# Tuning a minibinder against a Bacteroidia helix-turn-helix protein

The target is a helix-turn-helix domain protein from Bacteroidia, or possibly one domain of it.

Target sequence: MMKALEQIERLITMNSLIKAHKTGSPDQFSKRMNISRRQLFSYMEFFREFGVELEYSKSLNSYYYSNGHELNISFNMEKVPASRFNYLQAIRGLKAKGCFNPLKDESLQ

Starting binder: EIYHDFPDFPFEPEPYIDEDGNPALKLVGKSKDGKYTLTQIFEESEDGKDRTLFIFIFDEDGDLIVSVMIEKQ

The predicted pose of the binder on its target:
């Protein structure tokens, strides 16, 4: 597996566990993710760069998003030929996914 | 501190702006086998409080195969 894709999957998995309150302790979380504690904390600082806050709760035995904001990670493996790629269109498509799918709203050509 | 301990994969969530002030596609690196190219665009919202990272991965033919968006909700 490509190392970049592995890292992306790790981010997605971490985010899912945090949202679900299923990370466990720091040791359990790092072990589940197959990374060191140092790497785990580095990933969490990366998450915080987007403006979320993470705290550990003993009663939940989990990390959780503590400031009312969560990460949203959108992931798309649709192949687009180089001749048709437009990164501005790709950005707009990713930004639009949460409200409605522009492809679903398009009338027939 | 913590970015430097992030895995070797080159995630750099810093703005990359062209001379016209527009977000620009930054070449981050290639996979170790040379088959894949990783790029990113980092955006900040108009109020400067919200940050969004886009990651685009291209194969050796230059075709887009993966796109990712990370943002605060």
């Amino acid at each position: 597996m490509m190392k970049a894709l592995e890292q992306i999957e790790r981010l997605i998995t971490m985010n899912s566990l945090i949202k679900a309150h299923k990370t466990g302790s720091p040791d359990q979380f790092s072990k589940r993710m197959n990374i060191s504690r140092r790497q785990l904390f580095s990933y969490m600082e990366f998450f915080r760069e987007f403006g979320v806050e993470l705290e550990y709760s003993k009663s939940l035995n989990s990390y959780y998003y503590s400031n009312g904001h969560e990460l949203n990670i959108s992931f798309n493996m649709e192949k687009v030929p180089a001749s048709r790629f437009n990164y501005l269109q790709a950005i707009r498509g990713l930004k639009a996914k949460g409200c409605f799918n522009p492809l679903k709203d398009e009338s027939l050509q | 501190e913590i970015y430097h301990d992030f895995p070797d994969f080159p995630f750099e969530p810093e703005p990359y702006i062209d001379e016209d002030g527009n977000p620009a596609l930054k070449l981050v690196g290639k996979s170790k086998d040379g088959k894949y190219t990783l790029t990113q665009i980092f955006e900040e919202s108009e109020d400067g409080k919200d940050r969004t990272l886009f990651i685009f991965i291209f194969d050796e033919d230059g075709d887009l195969i993966v796109s990712v968006m990370i943002e605060k909700q």

All structures and binding effects here are computed rather than measured, so they may be mistaken.

## 1. V66 on the fifth strand

Q: With the starting binder as the template, what does V to L at position 66 do?

A: Predicted affinity holds steady. Valine nestles against target L5, F75 and M77, whereas the longer leucine keeps only F75. The extra bulk buys nothing, and the template stays.

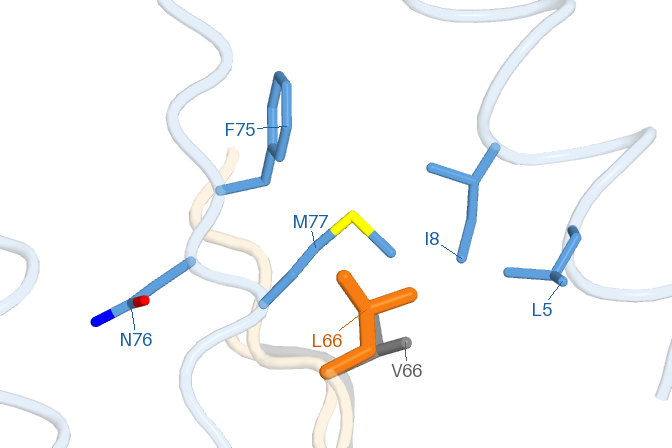
V to L at position 66, with the old side chain gray, the new one orange, and target residues including L5, F75 and M77 blue. Each close-up shows one of several predicted models, with close polar atoms joined by dashes; only those that persist from model to model count as bonds in the text.

## 2. D8 in the N-terminal loop

Q: What about D to A at position 8?

A: The substitution is predicted to be harmless. Alanine gives up a salt bridge to target K3 and only grazes target Q7, suggesting that the bridge contributes little.

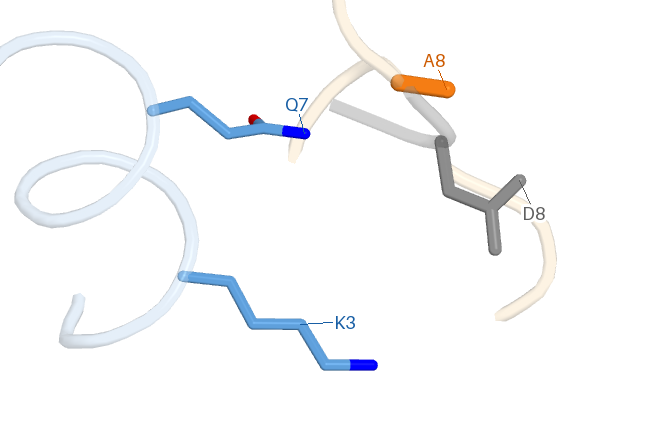
D to A at position 8, beside target K3 and Q7.

## 3. L53 on the fourth strand

Q: How does L to F at position 53 fare?

A: Predicted affinity is about the same. Both side chains rest against target F46 and F50, so an aromatic ring offers no evident advantage over leucine.

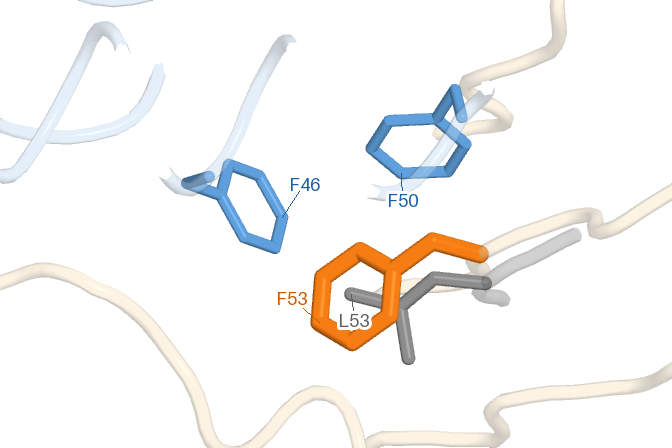
L to F at position 53, with target F46 and F50.

## 4. D61 in a loop

Q: What follows from D to I at position 61?

A: The variant is predicted to be neutral. Acidic or hydrophobic, this residue only brushes target A82, probably too lightly for its chemistry to matter.

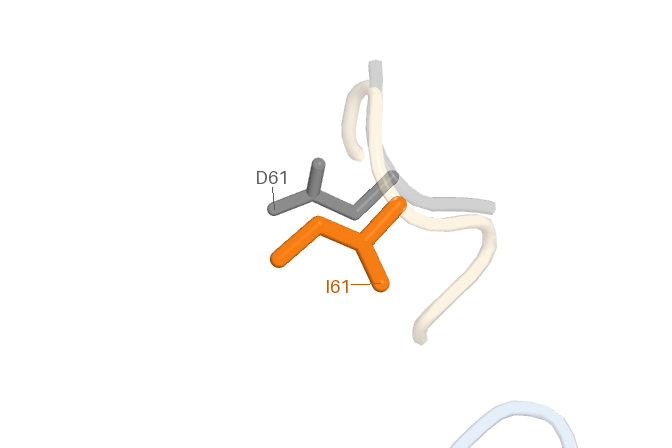
D to I at position 61, with no target residue close enough to draw.

## 5. D63 on the fifth strand

Q: What does D to E at position 63 change?

A: Predicted affinity hardly moves. Aspartate touches target K79 and P81 and hydrogen-bonds to the backbone of A82, while the longer glutamate retains only P81. Binder D59 also loses its salt bridge to target K79, apparently at little cost.

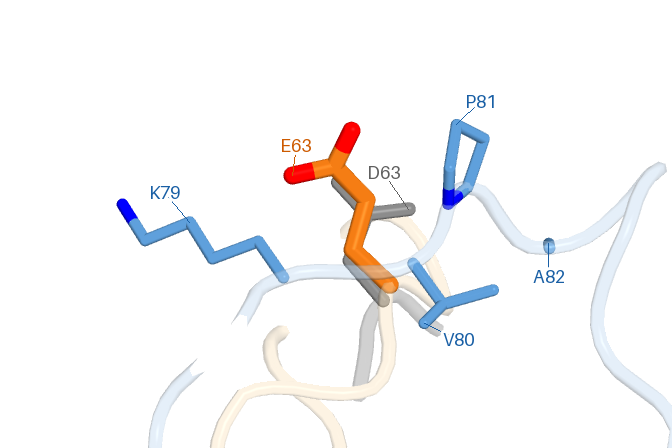
D to E at position 63, alongside target K79, P81 and A82.

## 6. Y3 near the N-terminus

Q: How about Y to S at position 3?

A: This is predicted to be harmless. Neither residue holds a lasting target contact, although nearby binder P7 gains a backbone hydrogen bond to target Q7.

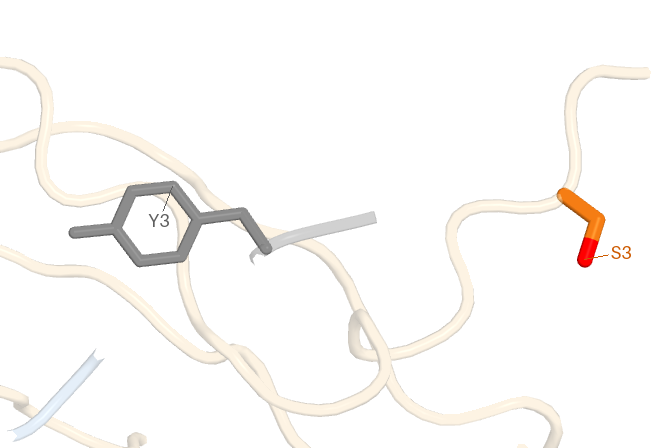
Y to S at position 3, with the old binder overlaid on the new pose and no target residue in range.

## 7. I2 near the N-terminus

Q: What happens with I to E at position 2?

A: Predicted affinity stays level. Neither side chain settles against the target, so the added charge has no steady partner there.

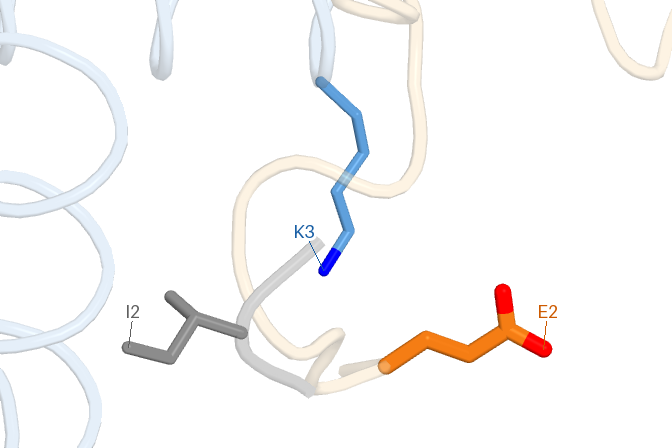
I to E at position 2, with target K3 and the old binder overlaid on the new pose.

## 8. R51 on the fourth strand

Q: What does R to Y at position 51 do?

A: It is predicted to be neutral. Arginine forms a salt bridge with target E49 and leans on F50, while tyrosine only skims both. The starting binder tolerates that loss and remains the template.

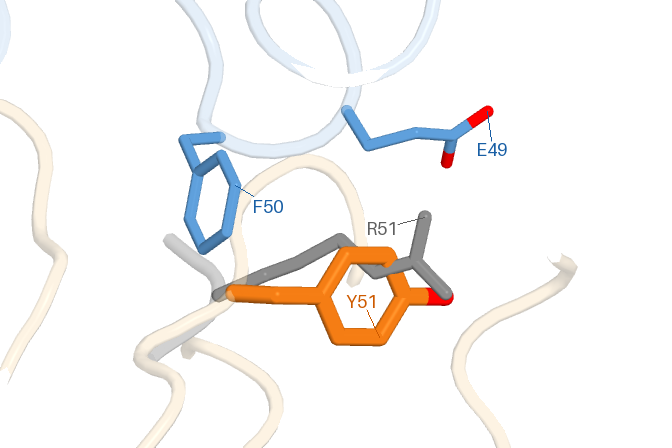
R to Y at position 51, near target E49 and F50.

## 9. Y36 on the third strand

Q: How does Y to F at position 36 fare?

A: Predicted affinity rises sharply, and this variant becomes the template. Without its hydroxyl, the ring switches from target M2 to M1, and a fully nonpolar ring plausibly suits these methionine surroundings.

The effect may also be indirect. Binder I2 now meets target E49 and F50, and binder H4 reaches target L11, while the salt bridge from binder D8 to target K3 disappears.

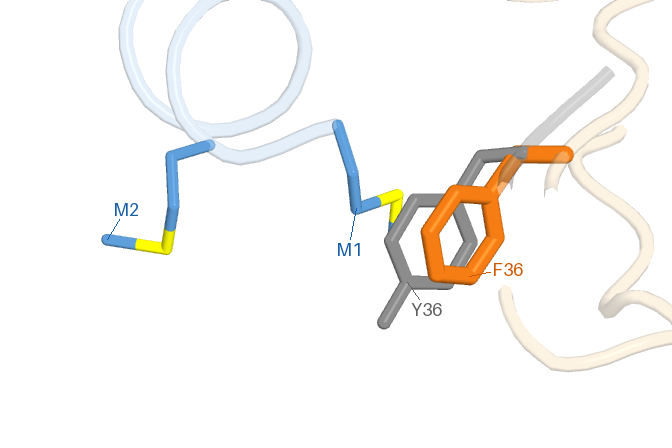
Y to F at position 36, beside target M1 and M2.

## 10. F56 on the fourth strand

Q: What comes of F to V at position 56?

A: Predicted affinity falls. Phenylalanine spans target Y87, A90, I91 and L94, a hydrophobic helix face. Valine touches only target L88, and the binder shifts position, probably because the small side chain cannot cover that surface.

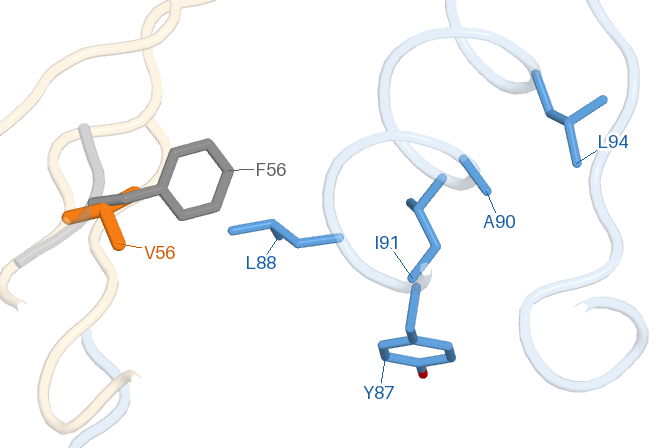
F to V at position 56, with target Y87, L88, A90, I91 and L94.

## 11. V66 on the fifth strand

Q: What about V to E at position 66?

A: The substitution is predicted to be harmful. In this template, valine lies against target F75 and M77. Glutamate keeps M77 but trades F75 for A4. Since leucine is tolerated in variant 1, the likely problem is placing a charge among nonpolar neighbors.

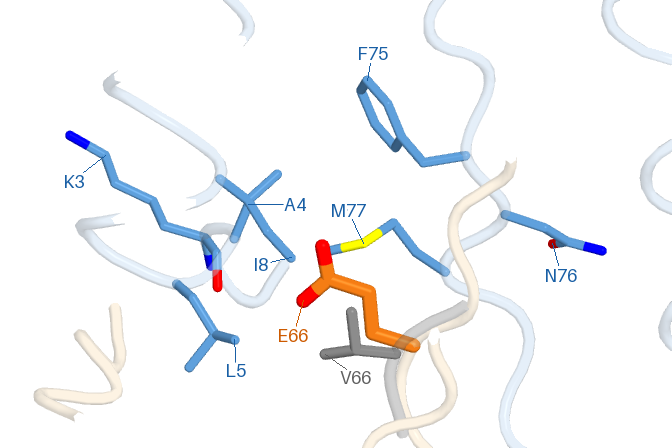
V to E at position 66, among target residues including A4, F75 and M77.

## 12. L53 on the fourth strand

Q: What does L to I at position 53 change?

A: Predicted affinity falls, though both isomers contact target F46 and F50, so the local contacts do not explain it. Losses elsewhere may contribute: binder I2 leaves target F50, and binder Y16 leaves target L88.

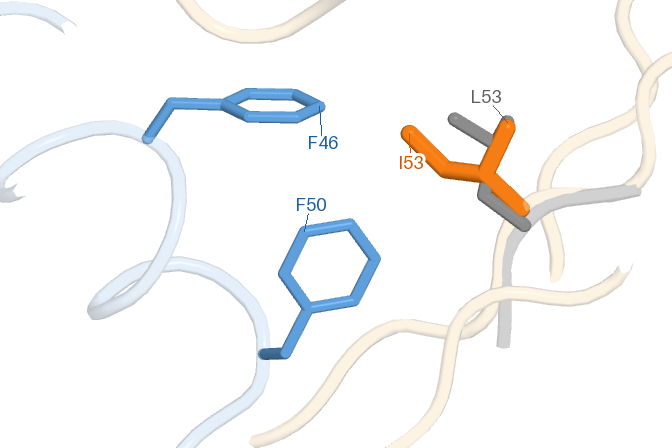
L to I at position 53, against target F46 and F50.

## 13. E43 on the third strand

Q: How does E to L at position 43 turn out?

A: It is predicted to be harmless. A salt bridge to target K95 gives way to glancing contact with I91 and K95, so this charge pair seems dispensable.

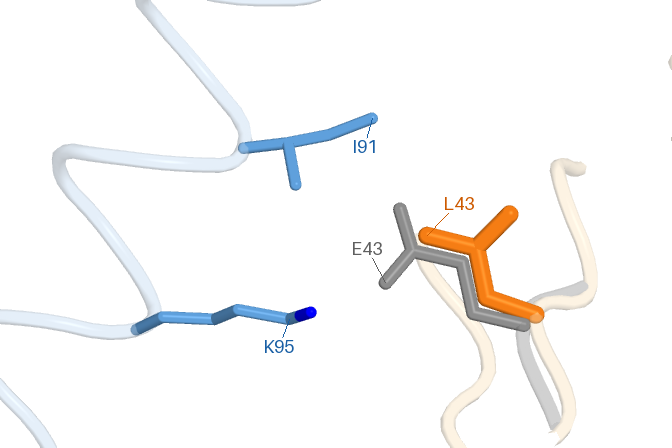
E to L at position 43, near target I91 and K95.

## 14. R51 on the fourth strand

Q: What does R to Y at position 51 do now that the template carries F36?

A: Predicted affinity falls steeply. Here arginine holds target E49 through both a salt bridge and a hydrogen bond to its backbone, whereas tyrosine scarcely reaches E49 or F50. Binder I2 also loses those target residues, and binder H4 loses target L11.

The same substitution is neutral in variant 8, which suggests that the arrangement accompanying binder F36 depends more on this arginine.

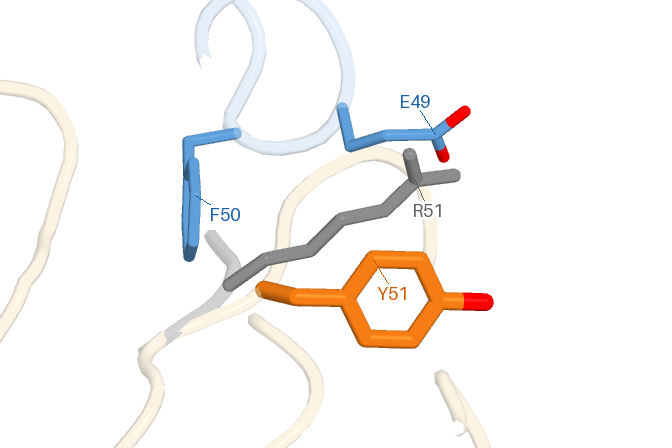
R to Y at position 51, beside target E49 and F50.

## 15. I65 on the fifth strand

Q: What follows from I to T at position 65?

A: Predicted affinity is essentially unchanged. The smaller, more polar threonine keeps target K79 but lets go of M1, a contact that appears optional at this position.

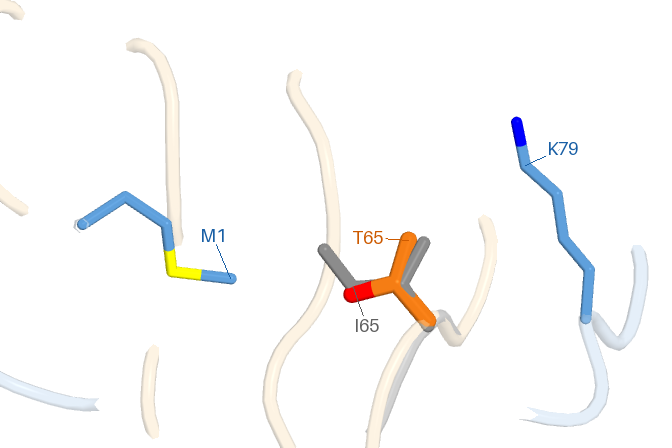
I to T at position 65, with target M1 and K79.

## 16. E19 in a loop

Q: How about E to L at position 19?

A: The variant is predicted to be neutral. Salt bridges to target R92 and K95 are replaced by packing against L88 and R92, perhaps an even trade.

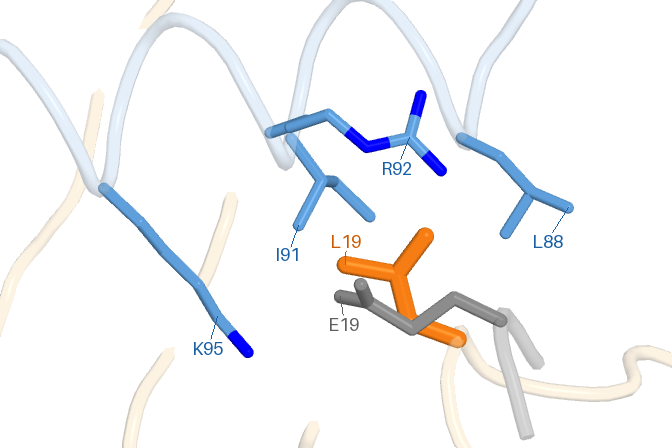
E to L at position 19, near target L88, R92 and K95.

## 17. I70 on the fifth strand

Q: What happens with I to A at position 70?

A: Predicted affinity holds. Isoleucine contacts target F46, F50, L71 and I73, while alanine reaches only F50. Gains elsewhere may compensate, including binder I55 against target I8 and a backbone hydrogen bond between binder R51 and target E49.

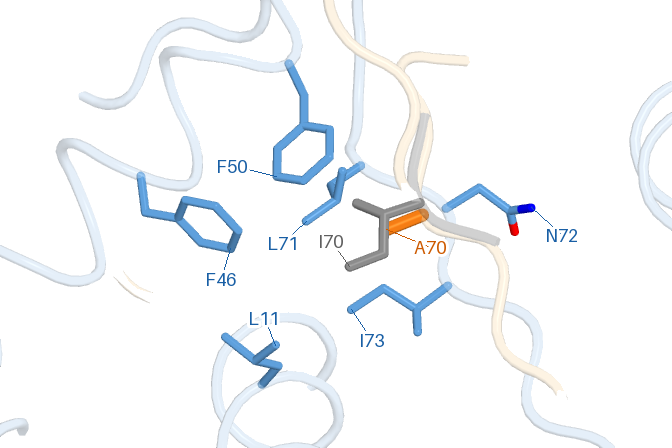
I to A at position 70, among target residues including F46, F50, L71 and I73.

## 18. I2 near the N-terminus

Q: What does I to L at position 2 do?

A: This is predicted to be harmless. Leucine fails to maintain isoleucine's contacts with target E49 and F50, implying that they are not essential. The template still carries only the position 36 substitution.

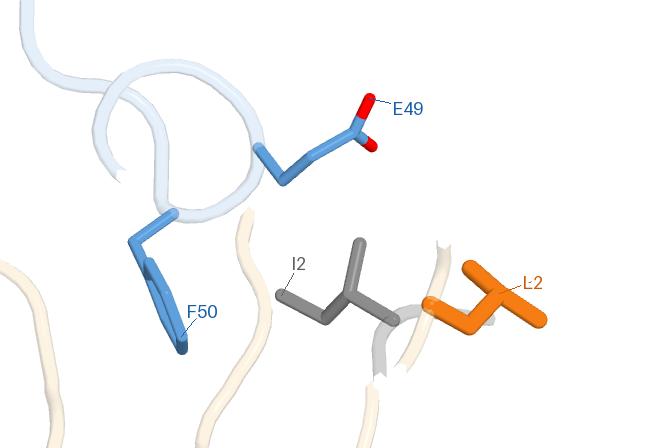
I to L at position 2, with target E49 and F50.

## 19. H4 in the N-terminal loop

Q: How does H to F at position 4 fare?

A: Predicted affinity rises, and the substitution joins the template. Phenylalanine keeps histidine's contacts with target L11, Y43 and F46 and adds Q7. A larger, nonpolar ring probably suits this mostly hydrophobic patch better. The gain comes even though binder R51 loses its salt bridge to target E49, keeping the hydrogen bond to its backbone.

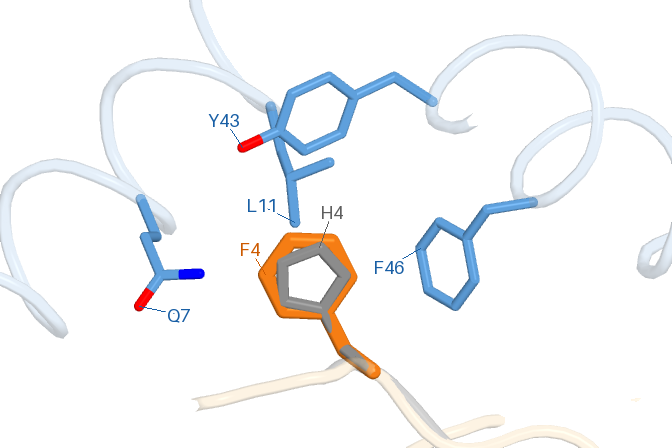
H to F at position 4, beside target Q7, L11, Y43 and F46.

## What this target wants

The best design combines Y to F at position 36 with H to F at position 4. Its predicted affinity is far above that of the starting binder, and its interface is modelled with confidence.

Final binder: EIYFDFPDFPFEPEPYIDEDGNPALKLVGKSKDGKFTLTQIFEESEDGKDRTLFIFIFDEDGDLIVSVMIEKQ

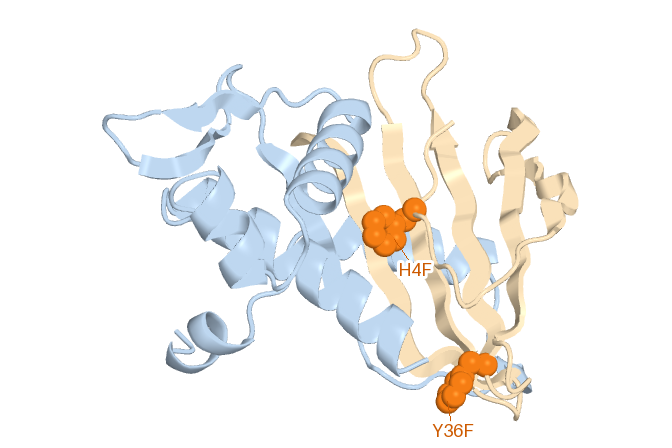
The final complex, with the target pale blue, the binder pale orange and the substituted side chains as orange spheres.

The predictions favor a binder that pairs with the target's strand and covers the hydrophobic surfaces around it. Binder L64, S67, M69, E71 and Q73 form backbone hydrogen bonds along target E70 to V80.

Among binder side chains, they favor phenylalanine at position 4 for target L11, Y43 and F46, at position 36 for target M1, and at position 56 for the target helix running through Y87 and L94. Position 53 suits leucine, with phenylalanine tolerated in the starting binder. Position 66 suits a nonpolar residue such as valine beside target F75, and position 51 suits arginine directed at target E49.

The models argue against shrinking binder F56 to valine, glutamate at position 66, isoleucine at position 53, and tyrosine at position 51 once F36 is present. The salt bridges from binder D8, E19 and E43 each look expendable, but as position 51 shows, tolerance in one template may not carry over to the next.